Shaping a nanobody against a halobacterial winged helix-turn-helix regulator

The target is a winged helix-turn-helix transcriptional regulator from Halobacteria, or possibly one domain of it: MNQSTDAVADLAPSAKLVYKVLEHHGQLTQKQIAEESLLPARTVRHALSELEDVDAVDERIHFADARQRLYELN

The starting binder is a nanobody (VHH) of 122 residues: DVQLVESGGGSVQAGGSLRLSCAASGRTGSITTMAWFRQAPGKEREFVVAIALSYGPASYADSVKGRFTISVDNAKDTVYLQMNSLKPEDTAVYYCAAAARVSPSSPAVVYWGLGTQVTVSS

The two are predicted to dock like this:
């Protein structure tokens, strides 16, 4: 079932770009997403919020460094 | 390694158009994303547009939406920036950037071109 993929099609282009980056690379921090996408940090944060709102990504605390969050597709 | 060469810059009057090119060479198969940035004198470098090369969407800065269009020629490893309705505020050195990853476990490396000057006079 590809509910998240269908919902992502209606999101802003920046959210779709971030989705593609995660699809290719699996699990990344917000900083790594910005590096891969070349998007500004603020744009990445907004894109991740949009993706979270449609349950397309999961956020996890980095077990080795609790100050960081890891993102991956659901 | 990846090398990026911009071209197409120049001078134009407000309302005019220019088309920039960025040709990538080297290990271009490792590039996932390309982008344009710009830097006006005395200002910080500013994001313009990014695009995923495997036909992902392009994401534009609000200041250029509707006026600038990015396109990709994968056969030539080249991206283009069509700039229409140019304003004096668009005057800047325009830089091409590419993000490449050597392996899935390594950080992306960002490569930059040397830039091409765009001057828009009123």
């Amino acid at each position: 079932m590809n509910q998240s993929t269908d919902a992502v099609a209606d999101l802003a282009p920046s959210a779709k770009l971030v989705y593609k980056v995660l699809e290719h690379h699996g699990q990344l921090t917000q900083k790594q997403i910005a590096e891969e996408s070349l998007l500004p940090a603020r744009t990445v944060r907004h894109a991740l919020s949009e993706l979270e709102d449609v349950d397309a990504v999961d956020e996890r605390i980095h077990f080795a460094d609790a100050r960081q969050r890891l993102y991956e597709l659901n | 390694d990846v090398q990026l060469v911009e071209s197409g810059g120049g001078s134009v009057q407000a309302g005019g158009s220019l088309r920039l090119s960025c040709a990538a060479s080297g290990r271009t198969g490792s590039i996932t994303t390309m982008a344009w940035f710009r830097q006006a004198p005395g200002k910080e470098r500013e994001f313009v547009v990014a695009i995923a090369l495997s036909y992902g969407p392009a994401s534009y800065a609000d200041s250029v939406k509707g006026r600038f269009t990015i396109s990709v020629d994968n056969a030539k490893d080249t991206v283009y920036l069509q700039m229409n309705s140019l304003k004096p505020e668009d005057t800047a050195v325009y830089y091409c950037a590419a993000a490449a990853r050597v392996s899935p476990s390594s950080p992306a490396v960002v490569y930059w071109g040397l830039g091409t000057q765009v001057t828009v006079s009123s």

Residues are numbered sequentially along each chain, with no antibody scheme. On the target, the starting site takes in helical Pro13, Ser14, Lys16, His25, Glu36 and Ser37, plus a nonpolar loop stretch of Leu38, Leu39 and Pro40. The nanobody meets it with all three binding loops (CDR1 to CDR3) and framework Phe47. All structures and binding effects here are model predictions, and experiments might show otherwise.

Each round mutates the current lead, meaning the best binder so far, and is judged against it.

Round 1. Ser59 in CDR2 rests against the target's Ser14. What does S59N do?

Result: The modelled interaction gets much weaker, and the starting design remains the current lead. The variant cannot be placed reliably on the target, perhaps because the larger amide does not fit where serine sits.

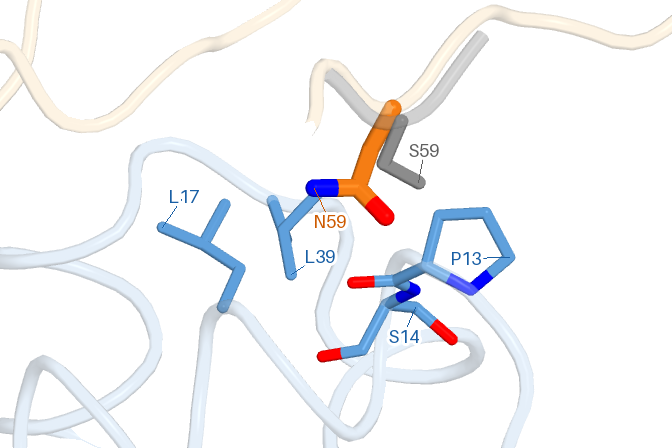
S59N, with the old side chain gray, the new one orange, and target Pro13, Ser14, Leu17 and Leu39 blue. Here and below, any dashes link polar atoms that lie close in one sampled model; the text counts only contacts that most of the models share.

Round 2. Ala50 in CDR2 grazes the target's Leu17, Ser37, Leu38 and Leu39. How does A50V fare?

Result: The calculation strongly disfavors it and finds no dependable binding position, so alanine stays. The surroundings are largely nonpolar, but they may leave too little room for a branched side chain.

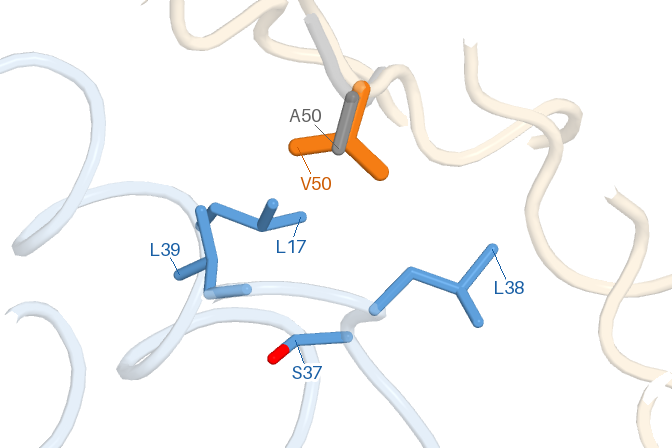
A50V among target Leu17, Ser37, Leu38 and Leu39.

Round 3. What happens with P57I, where the CDR2 proline lies against the target's Pro13 and Lys16?

Result: The mutation is predicted to be beneficial and enters the current lead. Ile57 keeps those contacts and also reaches the target's Leu17 and Lys20. It probably covers more of this helix face, where leucine and the hydrocarbon stems of the lysines offer nonpolar surface.

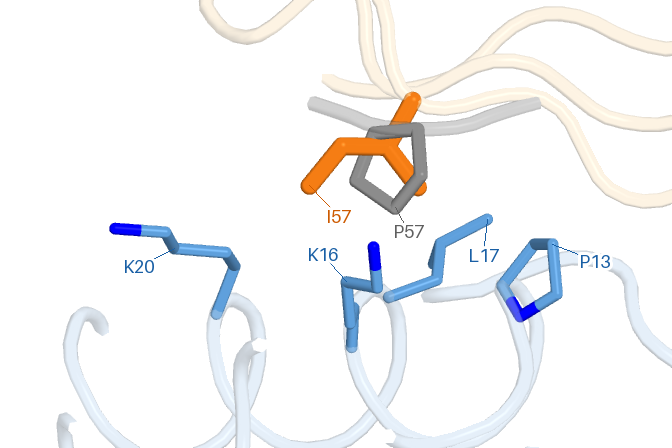
P57I beside target Pro13, Lys16, Leu17 and Lys20.

Round 4. Ser105 in CDR3 has no lasting contact with the target. What is the effect of S105G?

Result: The prediction is neutral, and the mutation is not kept. Gly105 is likewise out of steady contact, which suggests that the serine side chain contributes little to the interface.

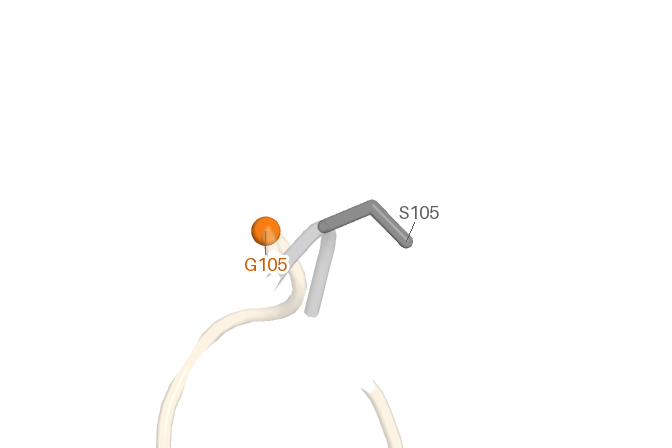
S105G, with no target residue near enough to be drawn.

Round 5. Ala35 in CDR1 sits against the target's Leu38. What comes of A35L?

Result: By the model, this variant is far less likely to bind, and it is set aside. No trustworthy arrangement of the complex emerges. Leucine is a good chemical match for another leucine, so size is the likelier problem.

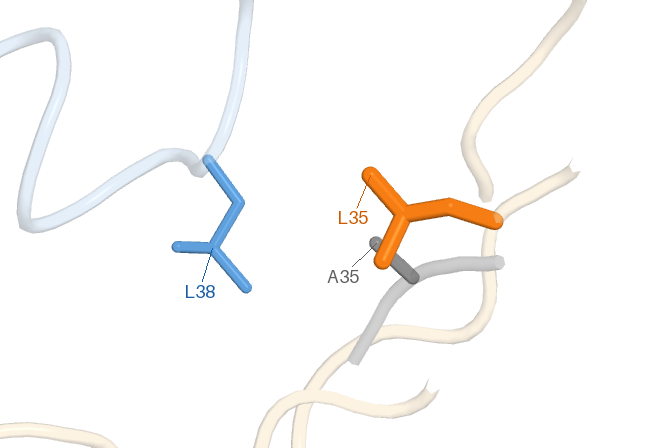
A35L next to target Leu38.

Round 6. How does the model judge A108Y, at a CDR3 alanine that touches the target's Glu36?

Result: It is expected to hurt, so the current lead is unchanged. Tyr108 touches the target's Glu35 as well as Glu36, but binder Ser59 loses a contact it has in the current lead with target Pro13. The bulky ring may shift the nanobody, gaining locally at a cost elsewhere.

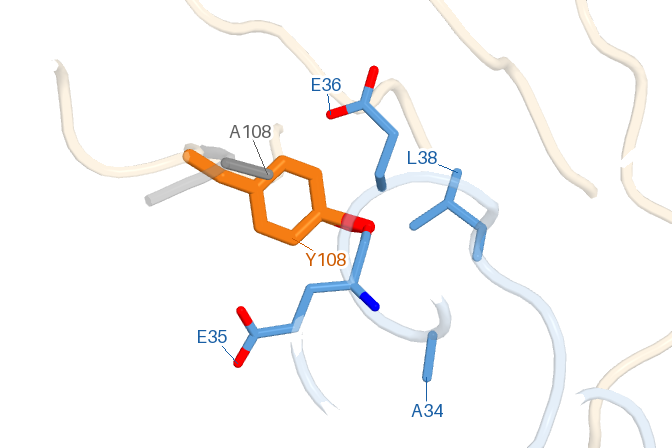
A108Y with target Ala34, Glu35, Glu36 and Leu38.

Round 7. In the current lead, Tyr55 of CDR2 leans on the target's Lys20. What follows when Y55F removes its hydroxyl?

Result: The modelled interaction is about as strong as before, and tyrosine is retained. Phe55 meets the same lysine, so the ring seems to supply the contact with little help from the hydroxyl.

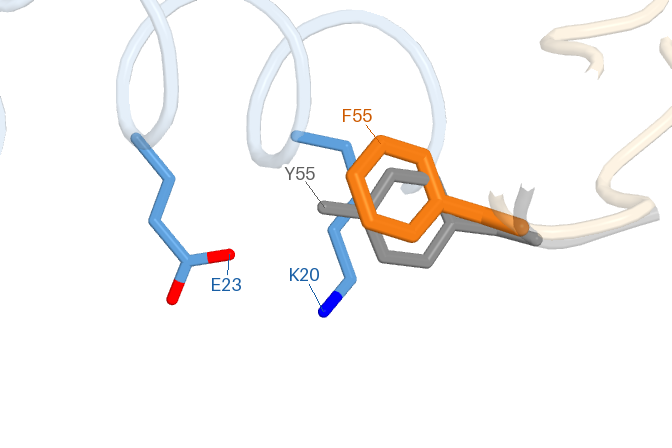
Y55F near target Lys20 and Glu23.

Round 8. What about Y55R, which replaces that ring against the target's Lys20 with a positively charged side chain?

Result: This mutation is predicted to be strongly deleterious and is dropped. The model cannot settle on a bound position. Since phenylalanine is tolerated, the likely causes are loss of the ring, repulsion from the lysine, or both.

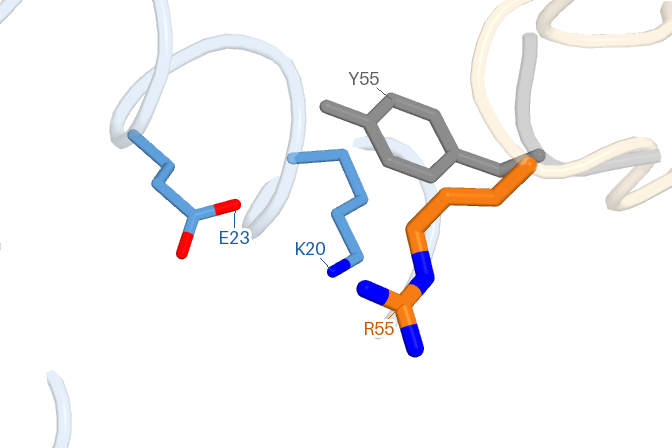
Y55R laid onto the earlier design's pose, with target Lys20 and Glu23.

Round 9. A35D puts an acid in place of the CDR1 alanine touching the target's Leu38. How does it do?

Result: It is heavily disfavored by the calculation, and Ala35 stays. There is no reliable complex to inspect. Aspartate is larger than alanine and would probably have to shed water beside a nonpolar side chain, which is costly for a charged group.

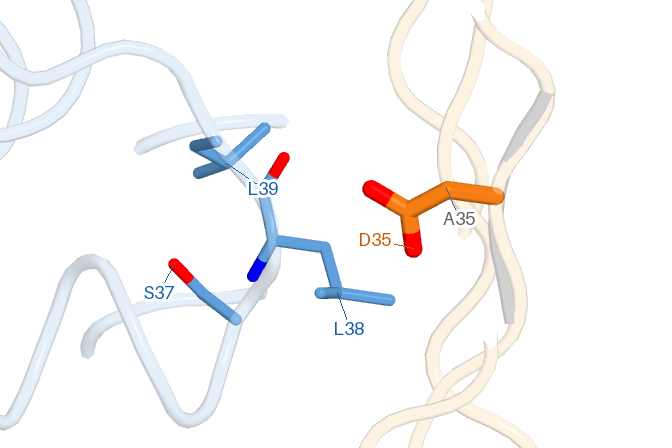
A35D laid onto the earlier design's pose, with target Ser37, Leu38 and Leu39.

Round 10. Thr33 in CDR1 hydrogen-bonds to the backbone of the target's Glu36 and nestles against its Ser37 and Leu38. What does T33N change?

Result: The modelled interaction gets weaker, so threonine is kept. Asn33 instead bonds to the backbone of target Ile61 and touches target Phe63, while binder Ser59 loses target Pro13. Such different partners suggest an altered binding position, with threonine's hydroxyl and methyl better suited to holding the original one.

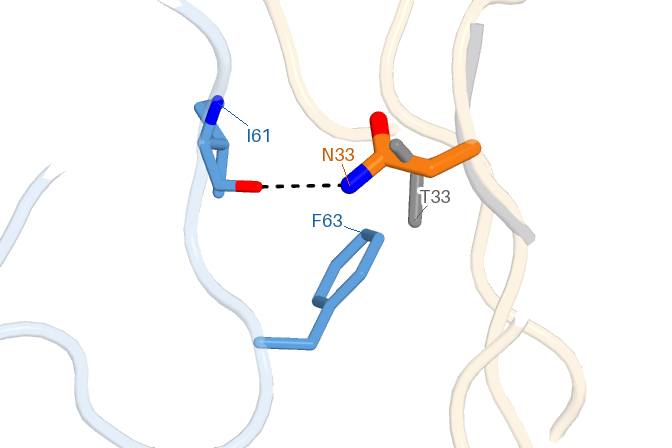
T33N with target Ile61 and Phe63, the old binder laid onto the new pose.

Round 11. Ala100 in CDR3 makes no consistent contact with the target. How does A100P turn out?

Result: Binding becomes far less likely in the model, and the mutation is discarded. No convincing bound position is found, and contacts do not explain why. Proline restricts the backbone and removes an amide hydrogen, so it may distort the loop.

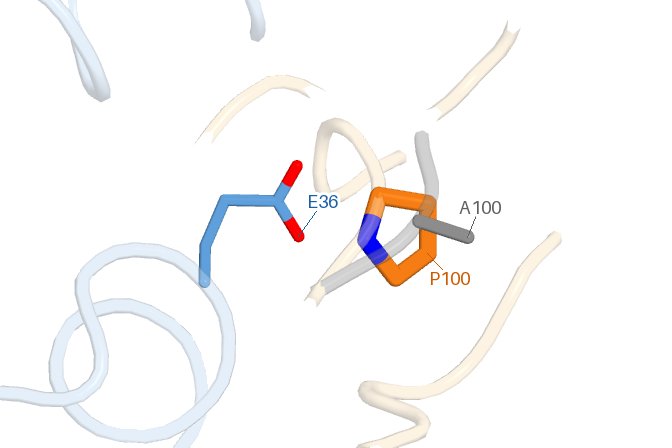
A100P laid onto the earlier design's pose, near target Glu36.

Round 12. In CDR3, Ala99 touches the target's Glu36 and Leu38, Ala100 has no steady partner, and Ala108 touches the same glutamate. What do A99L, A100V and A108G do together?

Result: The combination is expected to hurt greatly and is not carried forward. The nanobody's placement becomes uncertain. Added bulk or altered loop flexibility could be responsible, but the effect cannot be assigned to any one mutation.

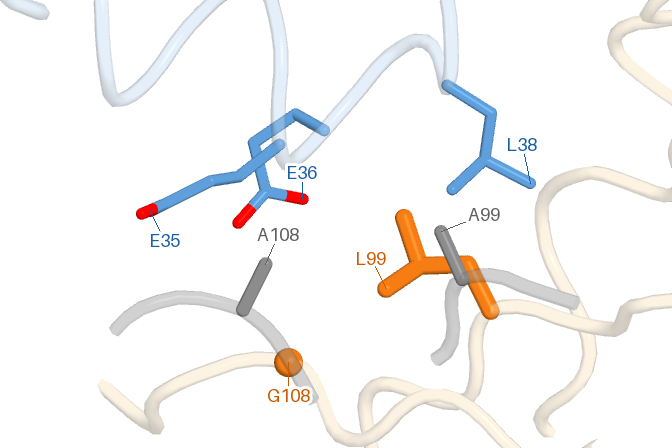
A99L and A108G with target Glu35, Glu36 and Leu38.

Round 13. A35S adds a hydroxyl to the CDR1 alanine beside the target's Leu38. What is the prediction?

Result: The calculation disfavors it, though less severely than leucine or aspartate, and the current lead stands. Again the complex is poorly defined. Taken together, these substitutions suggest that the position needs a side chain both small and nonpolar.

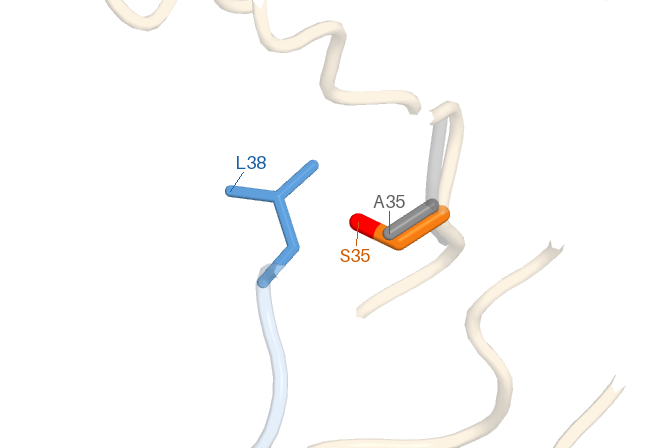
A35S beside target Leu38.

Round 14. Met34 in CDR1 only brushes the target's Leu38. Where does M34Y leave the design?

Result: The modelled interaction is much weaker, so methionine remains. The variant has no well-defined position on the target. This residue usually points into a nanobody's core, where a tyrosine could disturb the support for its neighbors Thr33 and Ala35.

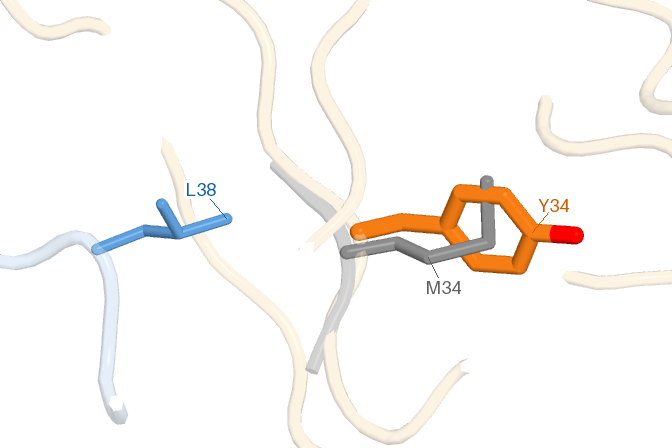
M34Y with target Leu38.

Round 15. Ser59 of CDR2 touches the target's Pro13 and Ser14 in the current lead. What if S59G removes its side chain?

Result: A strongly deleterious effect is predicted, and serine is retained. The model offers no secure placement. Glycine may give up packing and loosen the backbone, and with asparagine also disfavored, serine appears close to the size this spot accepts.

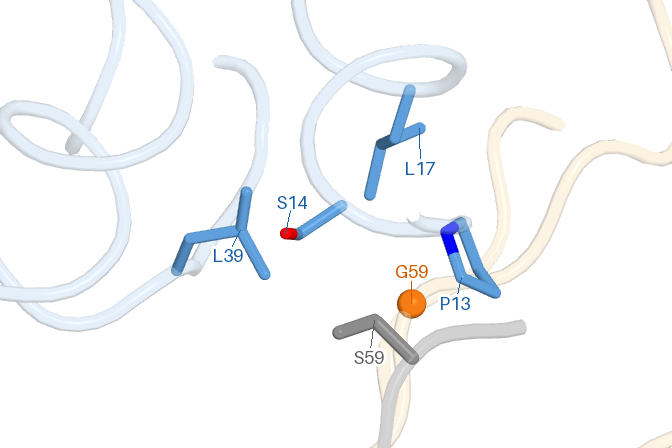
S59G near target Pro13, Ser14, Leu17 and Leu39.

Round 16. Ser30 in CDR1 has no stable target contact, Ala52 in CDR2 just reaches the target's Leu17, and Ala99 in CDR3 meets the target's Glu36 and Leu38. How do S30N, A52L and A99L fare as a set?

Result: The set is favored by the calculation, and all three join the current lead. Leu52 presses against target Leu17 and Val21, Leu99 keeps the alanine's partners, and Asn30 finds no steady partner. Packing is lost between binder Ser59 and target Pro13, binder Arg101 and target His25, and binder Ala108 and target Glu36.

Fuller nonpolar coverage by the leucines plausibly outweighs those losses, although no mutation is tested alone. A99L also belongs to the disfavored set in round 12, which shows why a group's outcome cannot be pinned on each member.

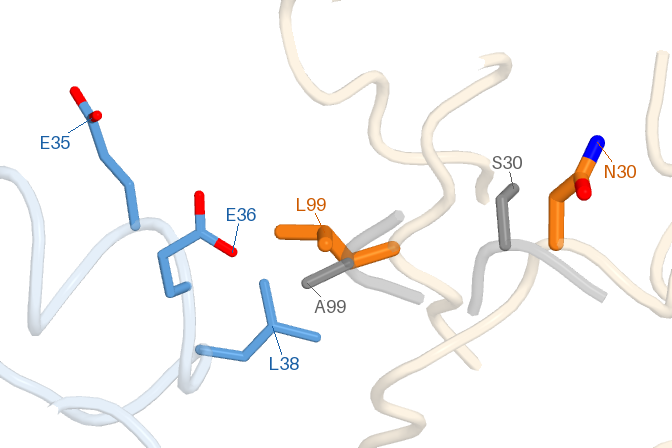
A99L and S30N, with target Glu35, Glu36 and Leu38.

Round 17. Val110 in CDR3 lies against the target's Leu38. What does V110L bring?

Result: The modelled interaction gets stronger, and this variant becomes the current lead. Leu110 has the same partner, so its longer side chain may simply fit that leucine more closely.

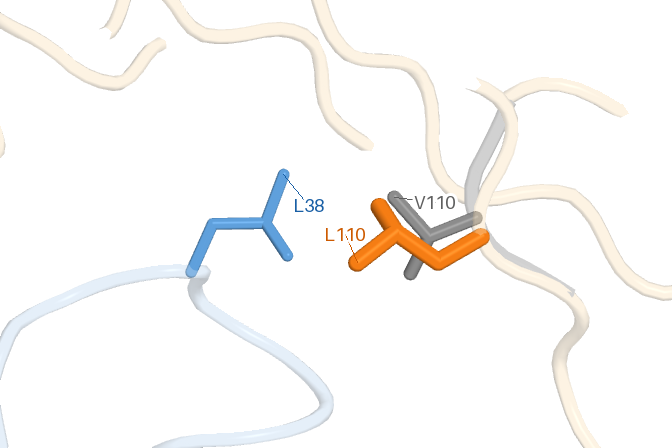
V110L against target Leu38.

The best design overall carries S30N, A52L, P57I, A99L and V110L: DVQLVESGGGSVQAGGSLRLSCAASGRTGNITTMAWFRQAPGKEREFVVAILLSYGIASYADSVKGRFTISVDNAKDTVYLQMNSLKPEDTAVYYCAALARVSPSSPAVLYWGLGTQVTVSS

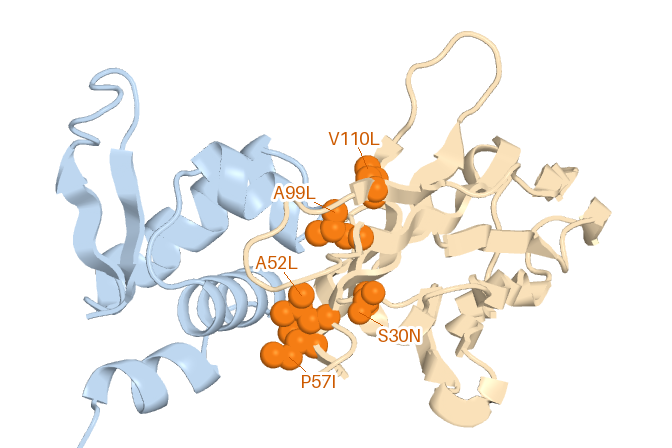
The whole final complex, with the target pale blue, the binder pale orange, and side chains that differ from the start as orange spheres.

By the model, this design is far more likely to bind than the starting one, though its interface is predicted with only moderate confidence.

What does this target want from a binder? The predictions favor nonpolar coverage of two neighboring patches. One is the target's loop, where Leu38 is surrounded by binder Thr33, Ala35, Leu99 and Leu110, and target Leu39 and Pro40 meet binder Phe47. The other is the target's helix face of Lys16, Leu17, Lys20 and Val21, which suits aliphatic side chains at binder positions 52 and 57 and an aromatic ring at 55. Polar contacts center on the target's Glu36, whose backbone hydrogen-bonds to binder Thr33 and whose side chain forms a salt bridge with binder Arg101 in the final design.

Added bulk is favored only in certain places. The predictions support keeping the binder's Ala35 and Ala50 small and nonpolar, and leaving its Thr33, Met34 and Ser59 as they are. They argue against charge at binder position 35, arginine at 55, proline at 100 and a large ring at 108.